Interviewer: The starting design is a nanobody against a lipocalin-like domain-containing protein from a Saprospirales bacterium.

The target: MFASCGDDTEDCSAGLYGDDCENRLQDLYIGTWSGDDCDGDPYSIVISGGDTAEDIVILNGGLEIQGKATSQTMFDIPTQTLTEPVFQLEVTIVGDGTLLEDGTISFTATVTSAFGGGTCTNIMTKQ

The starting nanobody: EVQLVESGGGVVQPGGSLRLSCVASRITYPPLNMAWYRQTPGNQRDWLATIDSIGSTLYADSVKGRFTVSRDNAKNTVYLQMNSLRPEDTALYYCRDKIFDYWGQGTLVTVSS

The two are predicted to dock like this:
């Protein structure tokens, strides 16, 4: 009566899913993703696993952006301030991603800094 | 206020080489993500290459193996080394700061025999 983990995904520990709670949400997103940026130029990111089954790290241009896989189709990038390692520029990032039925991710991020910012949505394909 | 200034364009024979420079002047911020484009009359600008702050690069297929983008962060300068130039490389060449959307004025490269 208390070993129901694996019977229903809402019963699994955070970041786990499937009948046996053996599947990690982060694994749905880990990989190298490519697409075009908002200017139409080639762009890629690497998503790696974070400390827990729901955590992801998005690697972009020396930034390690912390994210959380919230479901089998979505991840969040909570508002965070990061320091770019080469020039020590502070940037604030917030965003989210949606894994679409065709296997692509719709990734939206808002980036701000002392020098400007913007919001961009990219469609990314796993390599 | 930041200005980007390209230089190094000129007239060169087919098979020749040129090195373009893009200097970021009056800098109040670092040139994080820089790109090179070119444009011929009556056409849209074509992306050629991108270089990020840590030196990672991407190239358009049309120039891969012939063009090399590099940067010297101490000089706030990005370079485009163009080798094995062809008449179809004749264009106005621009650098751009992709983060803050600043463009240089362009430098003309003419490849003719």
């Amino acid at each position: 009566m208390f070993a129901s983990c694996g019977d229903d995904t809402e019963d699994c520990s955070a970041g786990l899913y499937g009948d046996d709670c053996e599947n990690r949400l982060q694994d749905l997103y880990i990989g190298t993703w490519s697409g075009d940026d908002c200017d139409g130029d080639p762009y890629s990111i690497v998503i790696s696993g974070g400390d827990t089954a729901e955590d992801i790290v998005i690697l972009n241009g020396g930034l390690e952006i912390q994210g959380k896989a919230t479901s089998q189709t979505m991840f969040d990038i909570p508002t965070q301030t990061l320091t770019e390692p080469v020039f020590q520029l502070e940037v604030t990032i917030v965003g989210d991603g949606t894994l679409l039925e065709d296997g692509t991710i719709s990734f939206t991020a808002t980036v701000t800094s002392a020098f400007g910012g913007g919001t961009c949505t990219n469609i990314m394909t796993k390599q | 206020e930041v200005q980007l200034v390209e230089s190094g364009g000129g007239v060169v024979q087919p098979g020749g080489s040129l090195r373009l420079s893009c200097v970021a002047s009056r800098i109040t911020y670092p040139p994080l993500n820089m790109a090179w484009y070119r444009q011929t009359p009556g056409n849209q600008r074509d992306w050629l290459a991108t270089i990020d702050s840590i030196g990672s690069t991407l190239y358009a297929d049309s120039v891969k193996g012939r063009f090399t983008v590099s940067r010297d962060n101490a000089k706030n300068t990005v370079y485009l080394q163009m080798n094995s130039l062809r008449p179809e490389d004749t264009a106005l060449y621009y650098c751009r700061d992709k983060i803050f959307d600043y463009w240089g004025q362009g430098t003309l490269v003419t490849v003719s025999s």

Numbering runs sequentially along each chain, with no antibody scheme. How does the design sit?

Designer: Every structure and effect on binding here is a computed prediction, with nothing measured. The binder's CDR1, from Tyr29 to Leu32, lies against the target's Phe115, Phe87 and Glu84. In CDR2, Ser53 hydrogen-bonds to that glutamate. In CDR3, Arg96 and Lys98 reach an acidic target loop bearing Asp37, Asp39 and Asp41, while Phe100 rests on the target's Phe115 and Gly116. The framework joins in, with Tyr37 and Trp47 meeting the target's Asp41, and Asn73 its Phe87.

Interviewer: Each candidate mutates the parent sequence, meaning the best binder so far. What verdict would you give L32K?

Designer: Unfavourable; predicted binding goes down. Leu32 packs against the target's Glu84 and Phe87. Lysine might seem a natural partner for the glutamate, but the candidate has no reliable pose. The spot probably suits a compact hydrophobic side chain better than a long, charged one.

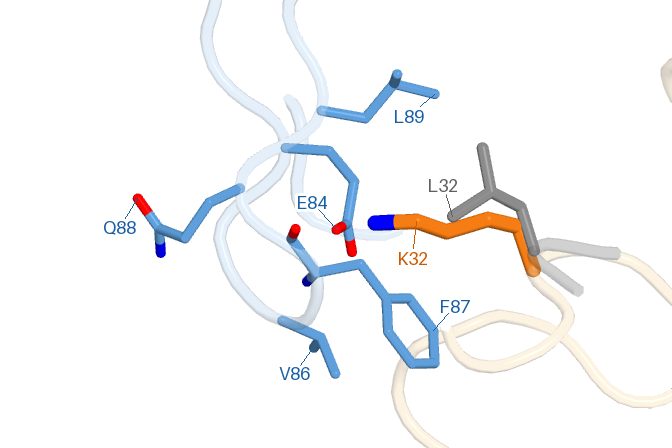
L32K laid onto the parent's pose near the target's Glu84 and Phe87, with the old side chain gray, the new one orange and target residues blue. These views use one predicted model apiece and draw its polar contacts as dashes; the text goes by what most predictions agree on, which may be fewer bonds.

Interviewer: Does Y29F represent an improvement?

Designer: Yes, a predicted improvement, and it enters the parent sequence. Both rings pack on the target's Phe115, so the contacts alone don't explain the gain. Removing the hydroxyl may simply suit a hydrophobic neighbour.

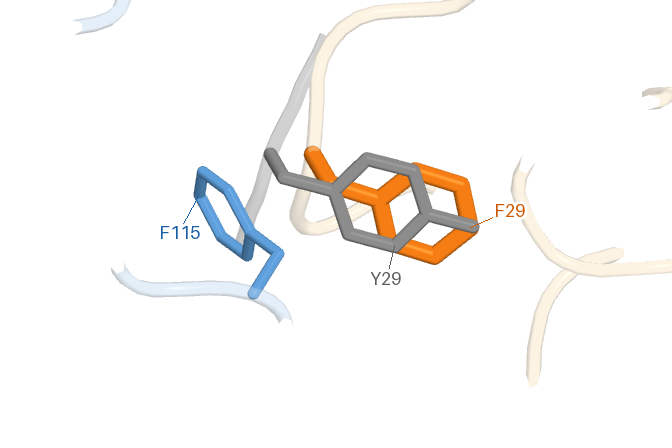
Y29F beside the target's Phe115.

Interviewer: Does P30T with I54A cost us anything?

Designer: Yes, predicted binding falls sharply. Pro30 in CDR1 lies against the target's Phe87 and Phe115, and Ile54 in CDR2 covers its Gly61 and Gly62. With both replaced, no dependable pose emerges. Threonine could loosen the loop and alanine offers less surface, but I can't separate their effects.

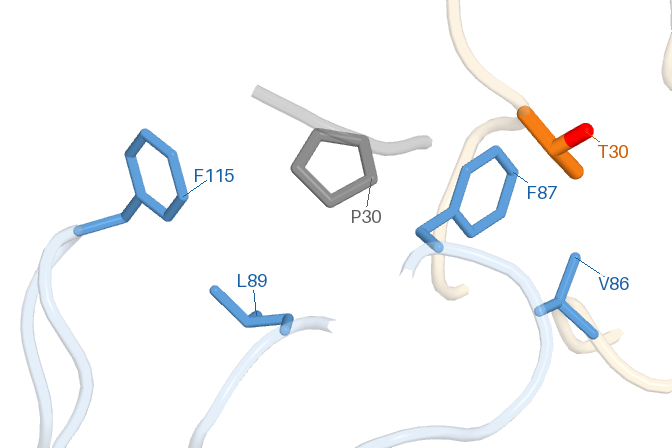
P30T laid onto the parent's pose near the target's Phe87, Leu89 and Phe115.

Interviewer: Is S53F a help, a hindrance, or neither?

Designer: A major hindrance, by prediction. Ser53 hydrogen-bonds to the target's Glu84 and nestles against Val86 and Phe87. Phenylalanine can't make that bond and needs much more room, which may be why the candidate finds no convincing placement.

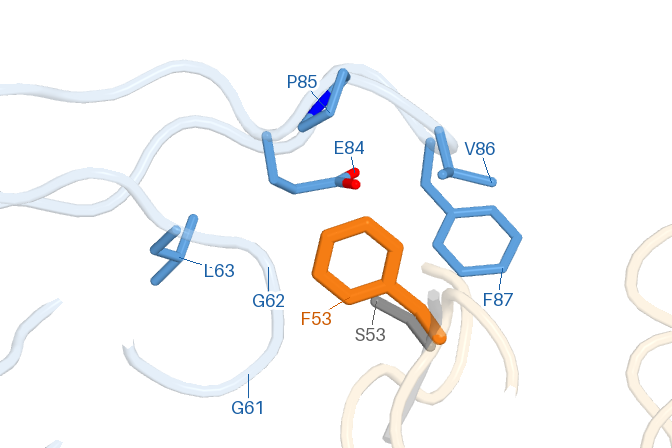
S53F near the target's Gly61, Gly62, Glu84, Val86 and Phe87.

Interviewer: Is T28F with S53W an upgrade?

Designer: No, a steep predicted downgrade, with the pose left uncertain. Thr28 in CDR1 only grazes the target's Phe115 in the parent, whereas Ser53 has its bond to Glu84. Given the phenylalanine result at 53, I suspect the even larger tryptophan, though T28F could contribute.

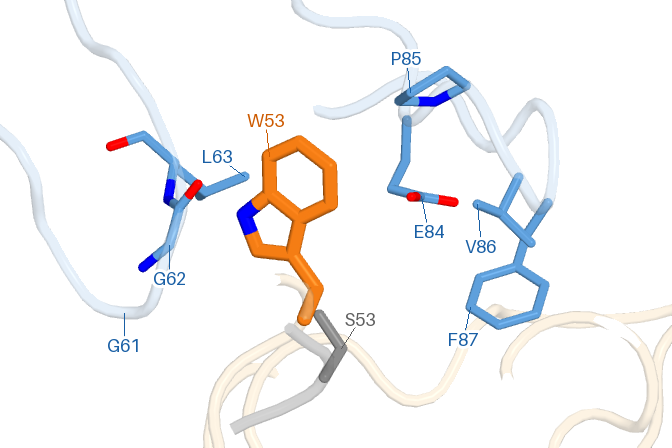
S53W near the target's Gly61, Gly62, Glu84, Val86 and Phe87.

Interviewer: What's your verdict on L32I?

Designer: Neutral; predicted binding is flat, so the parent keeps leucine. Isoleucine still touches the target's Glu84 but trades Phe87 for Leu89. One hydrophobic contact apparently substitutes for another, with the side chain's size unchanged.

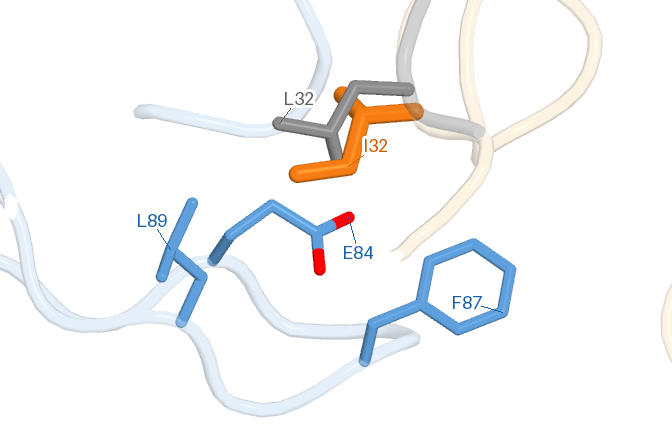
L32I among the target's Glu84, Phe87 and Leu89.

Interviewer: Does S53K improve on the parent?

Designer: No, it's a large predicted regression. In principle lysine could replace serine's hydrogen bond to the target's Glu84 with a salt bridge, yet no trustworthy pose results. As with the aromatic replacements, I infer that the side chain is too large for the space.

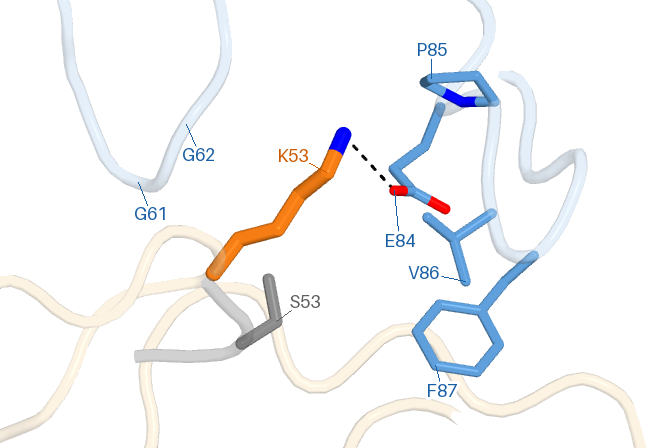
S53K near the target's Gly61, Gly62, Glu84 and Val86.

Interviewer: Does L32R cost us any binding?

Designer: Yes, a great deal is predicted to be lost. Leucine's packing on the target's Glu84 and Phe87 gives way to an unsettled pose. Arginine and lysine both fare poorly here while isoleucine holds, suggesting that hydrophobic fit matters more than pairing with the nearby acid.

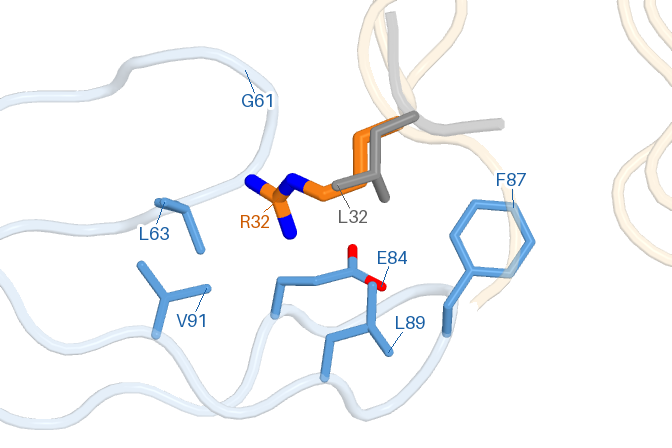
L32R near the target's Glu84, Phe87 and Leu89.

Interviewer: Could you give me your verdict on P31M: help, hindrance, or neither?

Designer: A predicted help, and the parent now carries it alongside Y29F. Pro31 packs on the target's Phe87, which methionine only brushes. The binder's Asn73 also leaves Phe87, while its Phe100 gains contact with the target's Gly116. Those shifts don't clearly account for the gain, though removing a proline may let CDR1 settle differently.

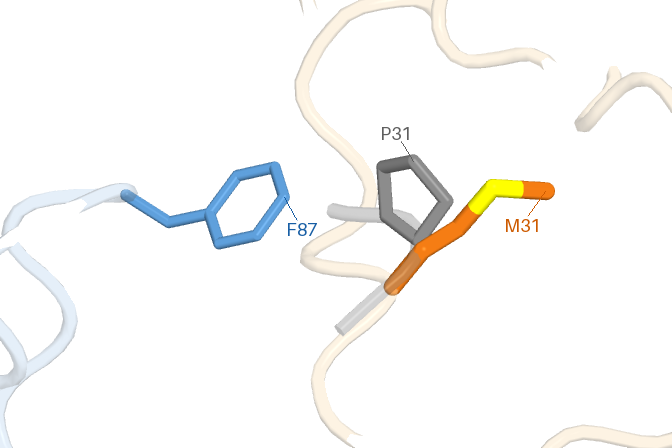
P31M beside the target's Phe87.

Interviewer: Is P30F an upgrade?

Designer: No, a severe downgrade in the prediction. In this parent, Pro30 fits against the target's Phe87, Leu89 and Phe115. Phenylalanine keeps both aromatic partners but loses Leu89, and the binder's neighbouring Phe29 comes off Phe115. Proline's compact ring and restricted backbone probably position this stretch of loop in a way the larger residue can't.

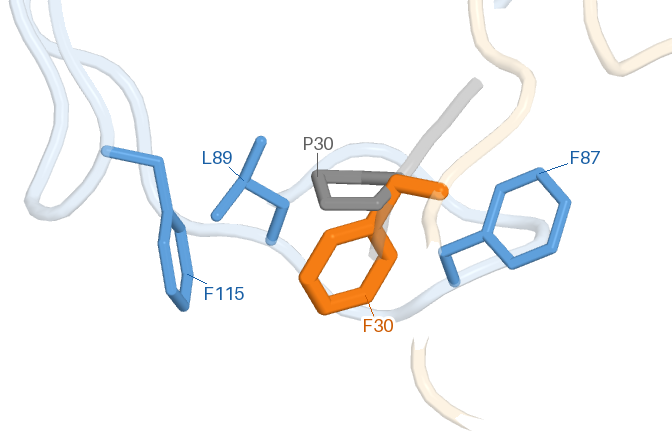
P30F against the target's Phe87, Leu89 and Phe115.

Interviewer: How would you judge D52S with F100E?

Designer: Unfavourable; expected binding drops. Asp52 in CDR2 rests on the target's Gly61, which serine hardly reaches. Glutamate at 100 keeps the target's Phe115 but loses Gly116. Elsewhere, the binder's Ile54 picks up Gly62 and its Phe29 loses Phe115. Putting a charge beside an aromatic ring on an already acidic target seems unhelpful, but either mutation could be responsible.

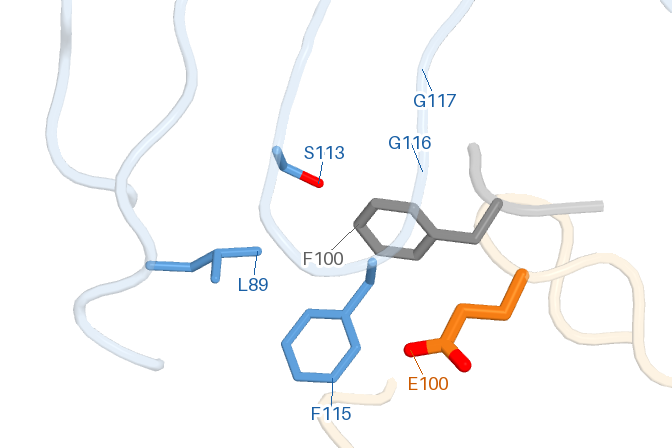
F100E near the target's Phe115, Gly116 and Gly117.

Interviewer: Does F29L with K98F represent an improvement?

Designer: No, a heavy predicted regression, without a credible pose. The parent's Phe29 packs on the target's Phe115, and its Lys98 forms salt bridges with Asp37, Asp39 and Asp41. Phenylalanine has no charge to offer that cluster, which is a plausible cause, but the ring at 29 disappears at the same time.

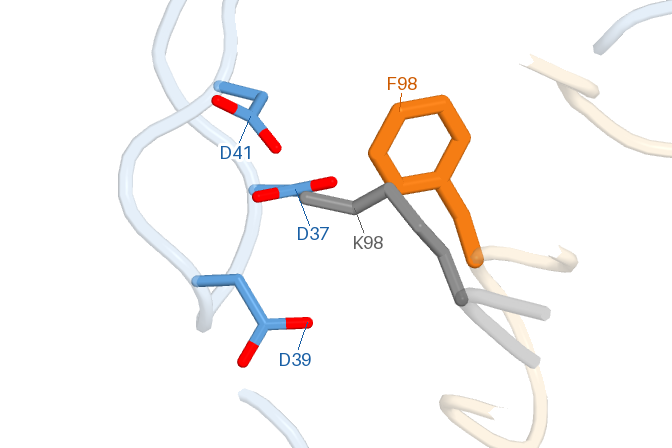
K98F by the target's Asp37, Asp39 and Asp41.

Interviewer: Is there a cost to P30F with D101G?

Designer: Yes, the computed loss is large, and the binder has no clear placement. Asp101 in CDR3 makes no steady target contact in the parent, whereas Pro30 touches Phe87, Leu89 and Phe115. P30F alone already does great damage, so it could be explanation enough. Glycine at 101 doesn't rescue it.

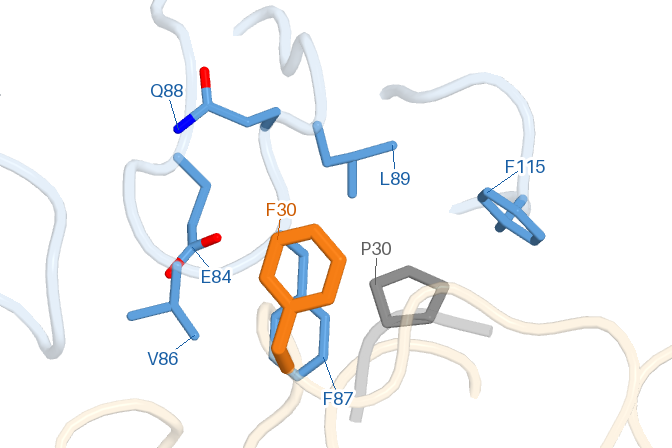
P30F laid onto the parent's pose near the target's Phe87, Leu89 and Phe115.

Interviewer: Does F29K with K98H help, hinder, or neither?

Designer: It's predicted to hinder badly, and the pose is again unresolved. Lysine at 29 puts a charge where a ring meets the target's Phe115. Histidine at 98 is shorter than lysine and mostly uncharged at neutral pH, so it is probably a poor partner for the target's aspartates. Again, I can't apportion the loss between the two positions.

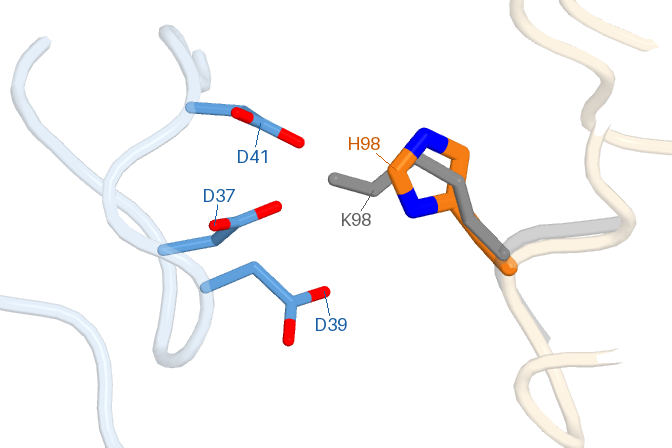
K98H laid onto the parent's pose by the target's Asp37, Asp39 and Asp41.

Interviewer: Is L58I an upgrade?

Designer: No, more of a sidegrade in predicted binding, and the parent stays as it is. Leu58 in CDR2 packs on the target's Pro42, while isoleucine just skims it. That contact seems to contribute little.

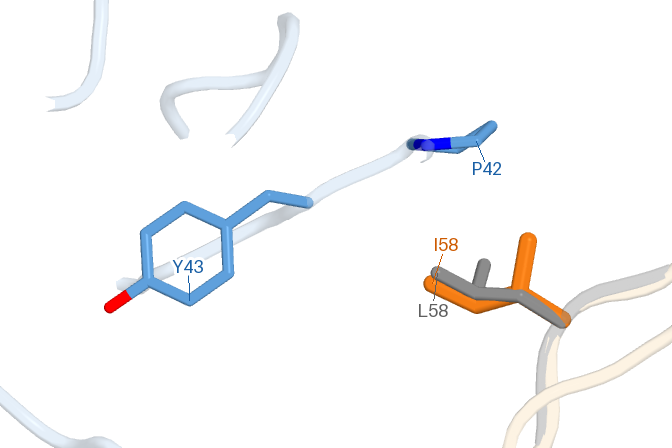
L58I beside the target's Pro42 and Tyr43.

Interviewer: What verdict would you give S53D with L58I?

Designer: Favourable; predicted binding goes up, and both mutations join the parent. Ile58 again only skims the target's Pro42, and since it is neutral alone, the gain most likely comes from Asp53. Aspartate gives up serine's hydrogen bond to Glu84 and its contact with Phe87. Instead it hydrogen-bonds to the backbone of the target's Gly62 and packs against Gly61, Glu84 and Val86. The binder's Asn73 also returns to Phe87.

Having Asp53 close to Glu84 puts like charges together, which ordinarily counts against a design. My inference is that a short side chain fits here, and that the backbone bond outweighs the repulsion.

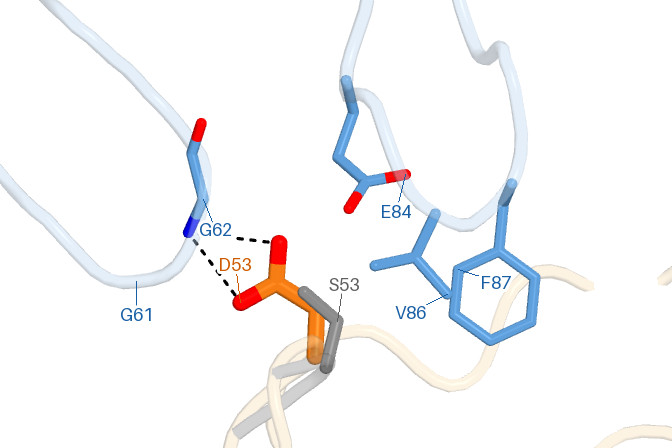
S53D among the target's Gly61, Gly62, Glu84, Val86 and Phe87.

Interviewer: Is D52Y an improvement on that?

Designer: No, a predicted regression. In this parent, Asp52 has only a glancing contact with the target's Gly61, and tyrosine packs on it more fully, so the contacts don't explain the loss. Aspartate may help shape CDR2, or the ring may crowd it.

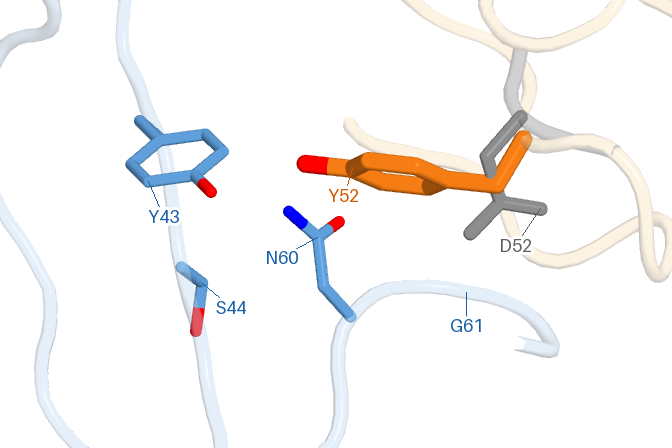
D52Y near the target's Tyr43, Ser44, Asn60 and Gly61.

Interviewer: Does D101G on its own cost us anything?

Designer: No cost; predicted binding holds, though with no gain the parent keeps aspartate. Neither residue touches the target steadily. The binder's Asn73 slips off the target's Phe87 without apparent penalty. This supports P30F as the source of the trouble in their earlier pairing.

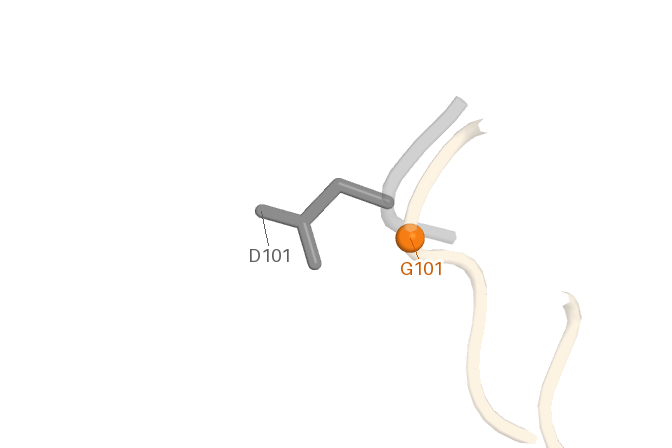
D101G, with no target residue close enough to be drawn.

Interviewer: Which design comes out best overall?

Designer: The one carrying Y29F, P31M, S53D and L58I. It is predicted to bind far better than the starting nanobody, although confidence in its interface is only moderate.

Its sequence: EVQLVESGGGVVQPGGSLRLSCVASRITFPMLNMAWYRQTPGNQRDWLATIDDIGSTIYADSVKGRFTVSRDNAKNTVYLQMNSLRPEDTALYYCRDKIFDYWGQGTLVTVSS

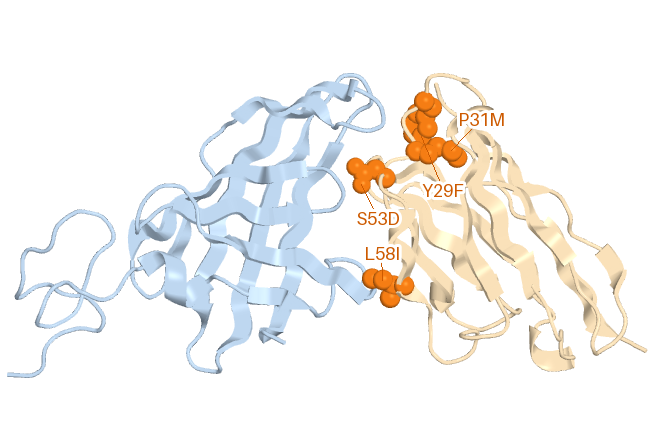
The whole final complex, with the target pale blue, the binder pale orange and side chains that differ from the start as orange spheres.

Interviewer: So what does this target want from a binder?

Designer: The predictions favour hydrophobic cover for the target's Phe87, Leu89 and Phe115. On the binder, that means phenylalanine at 29, proline at 30 and leucine or isoleucine at 32, with Phe100 alongside. Methionine is preferred to proline at 31, despite making little contact. Position 53 does best with a short polar side chain, particularly an aspartate reaching the backbone of the target's Gly62.

The target's Asp37, Asp39 and Asp41 appear to want positive charge, supplied by the binder's Arg96 and Lys98, with Tyr37 and Trp47 adding contact at Asp41. The case for Lys98 and Phe100 rests on their contacts and on paired mutations, while Arg96 and those framework residues are never varied. Positions 58 and 101 tolerate the substitutions tried.

The predictions argue against bulky residues at 53, phenylalanine at 30 and tyrosine at 52. They also argue against lysine or arginine at 32 and lysine at 53, however inviting the target's Glu84 looks: near that acid, fit seems to count for more than opposite charge.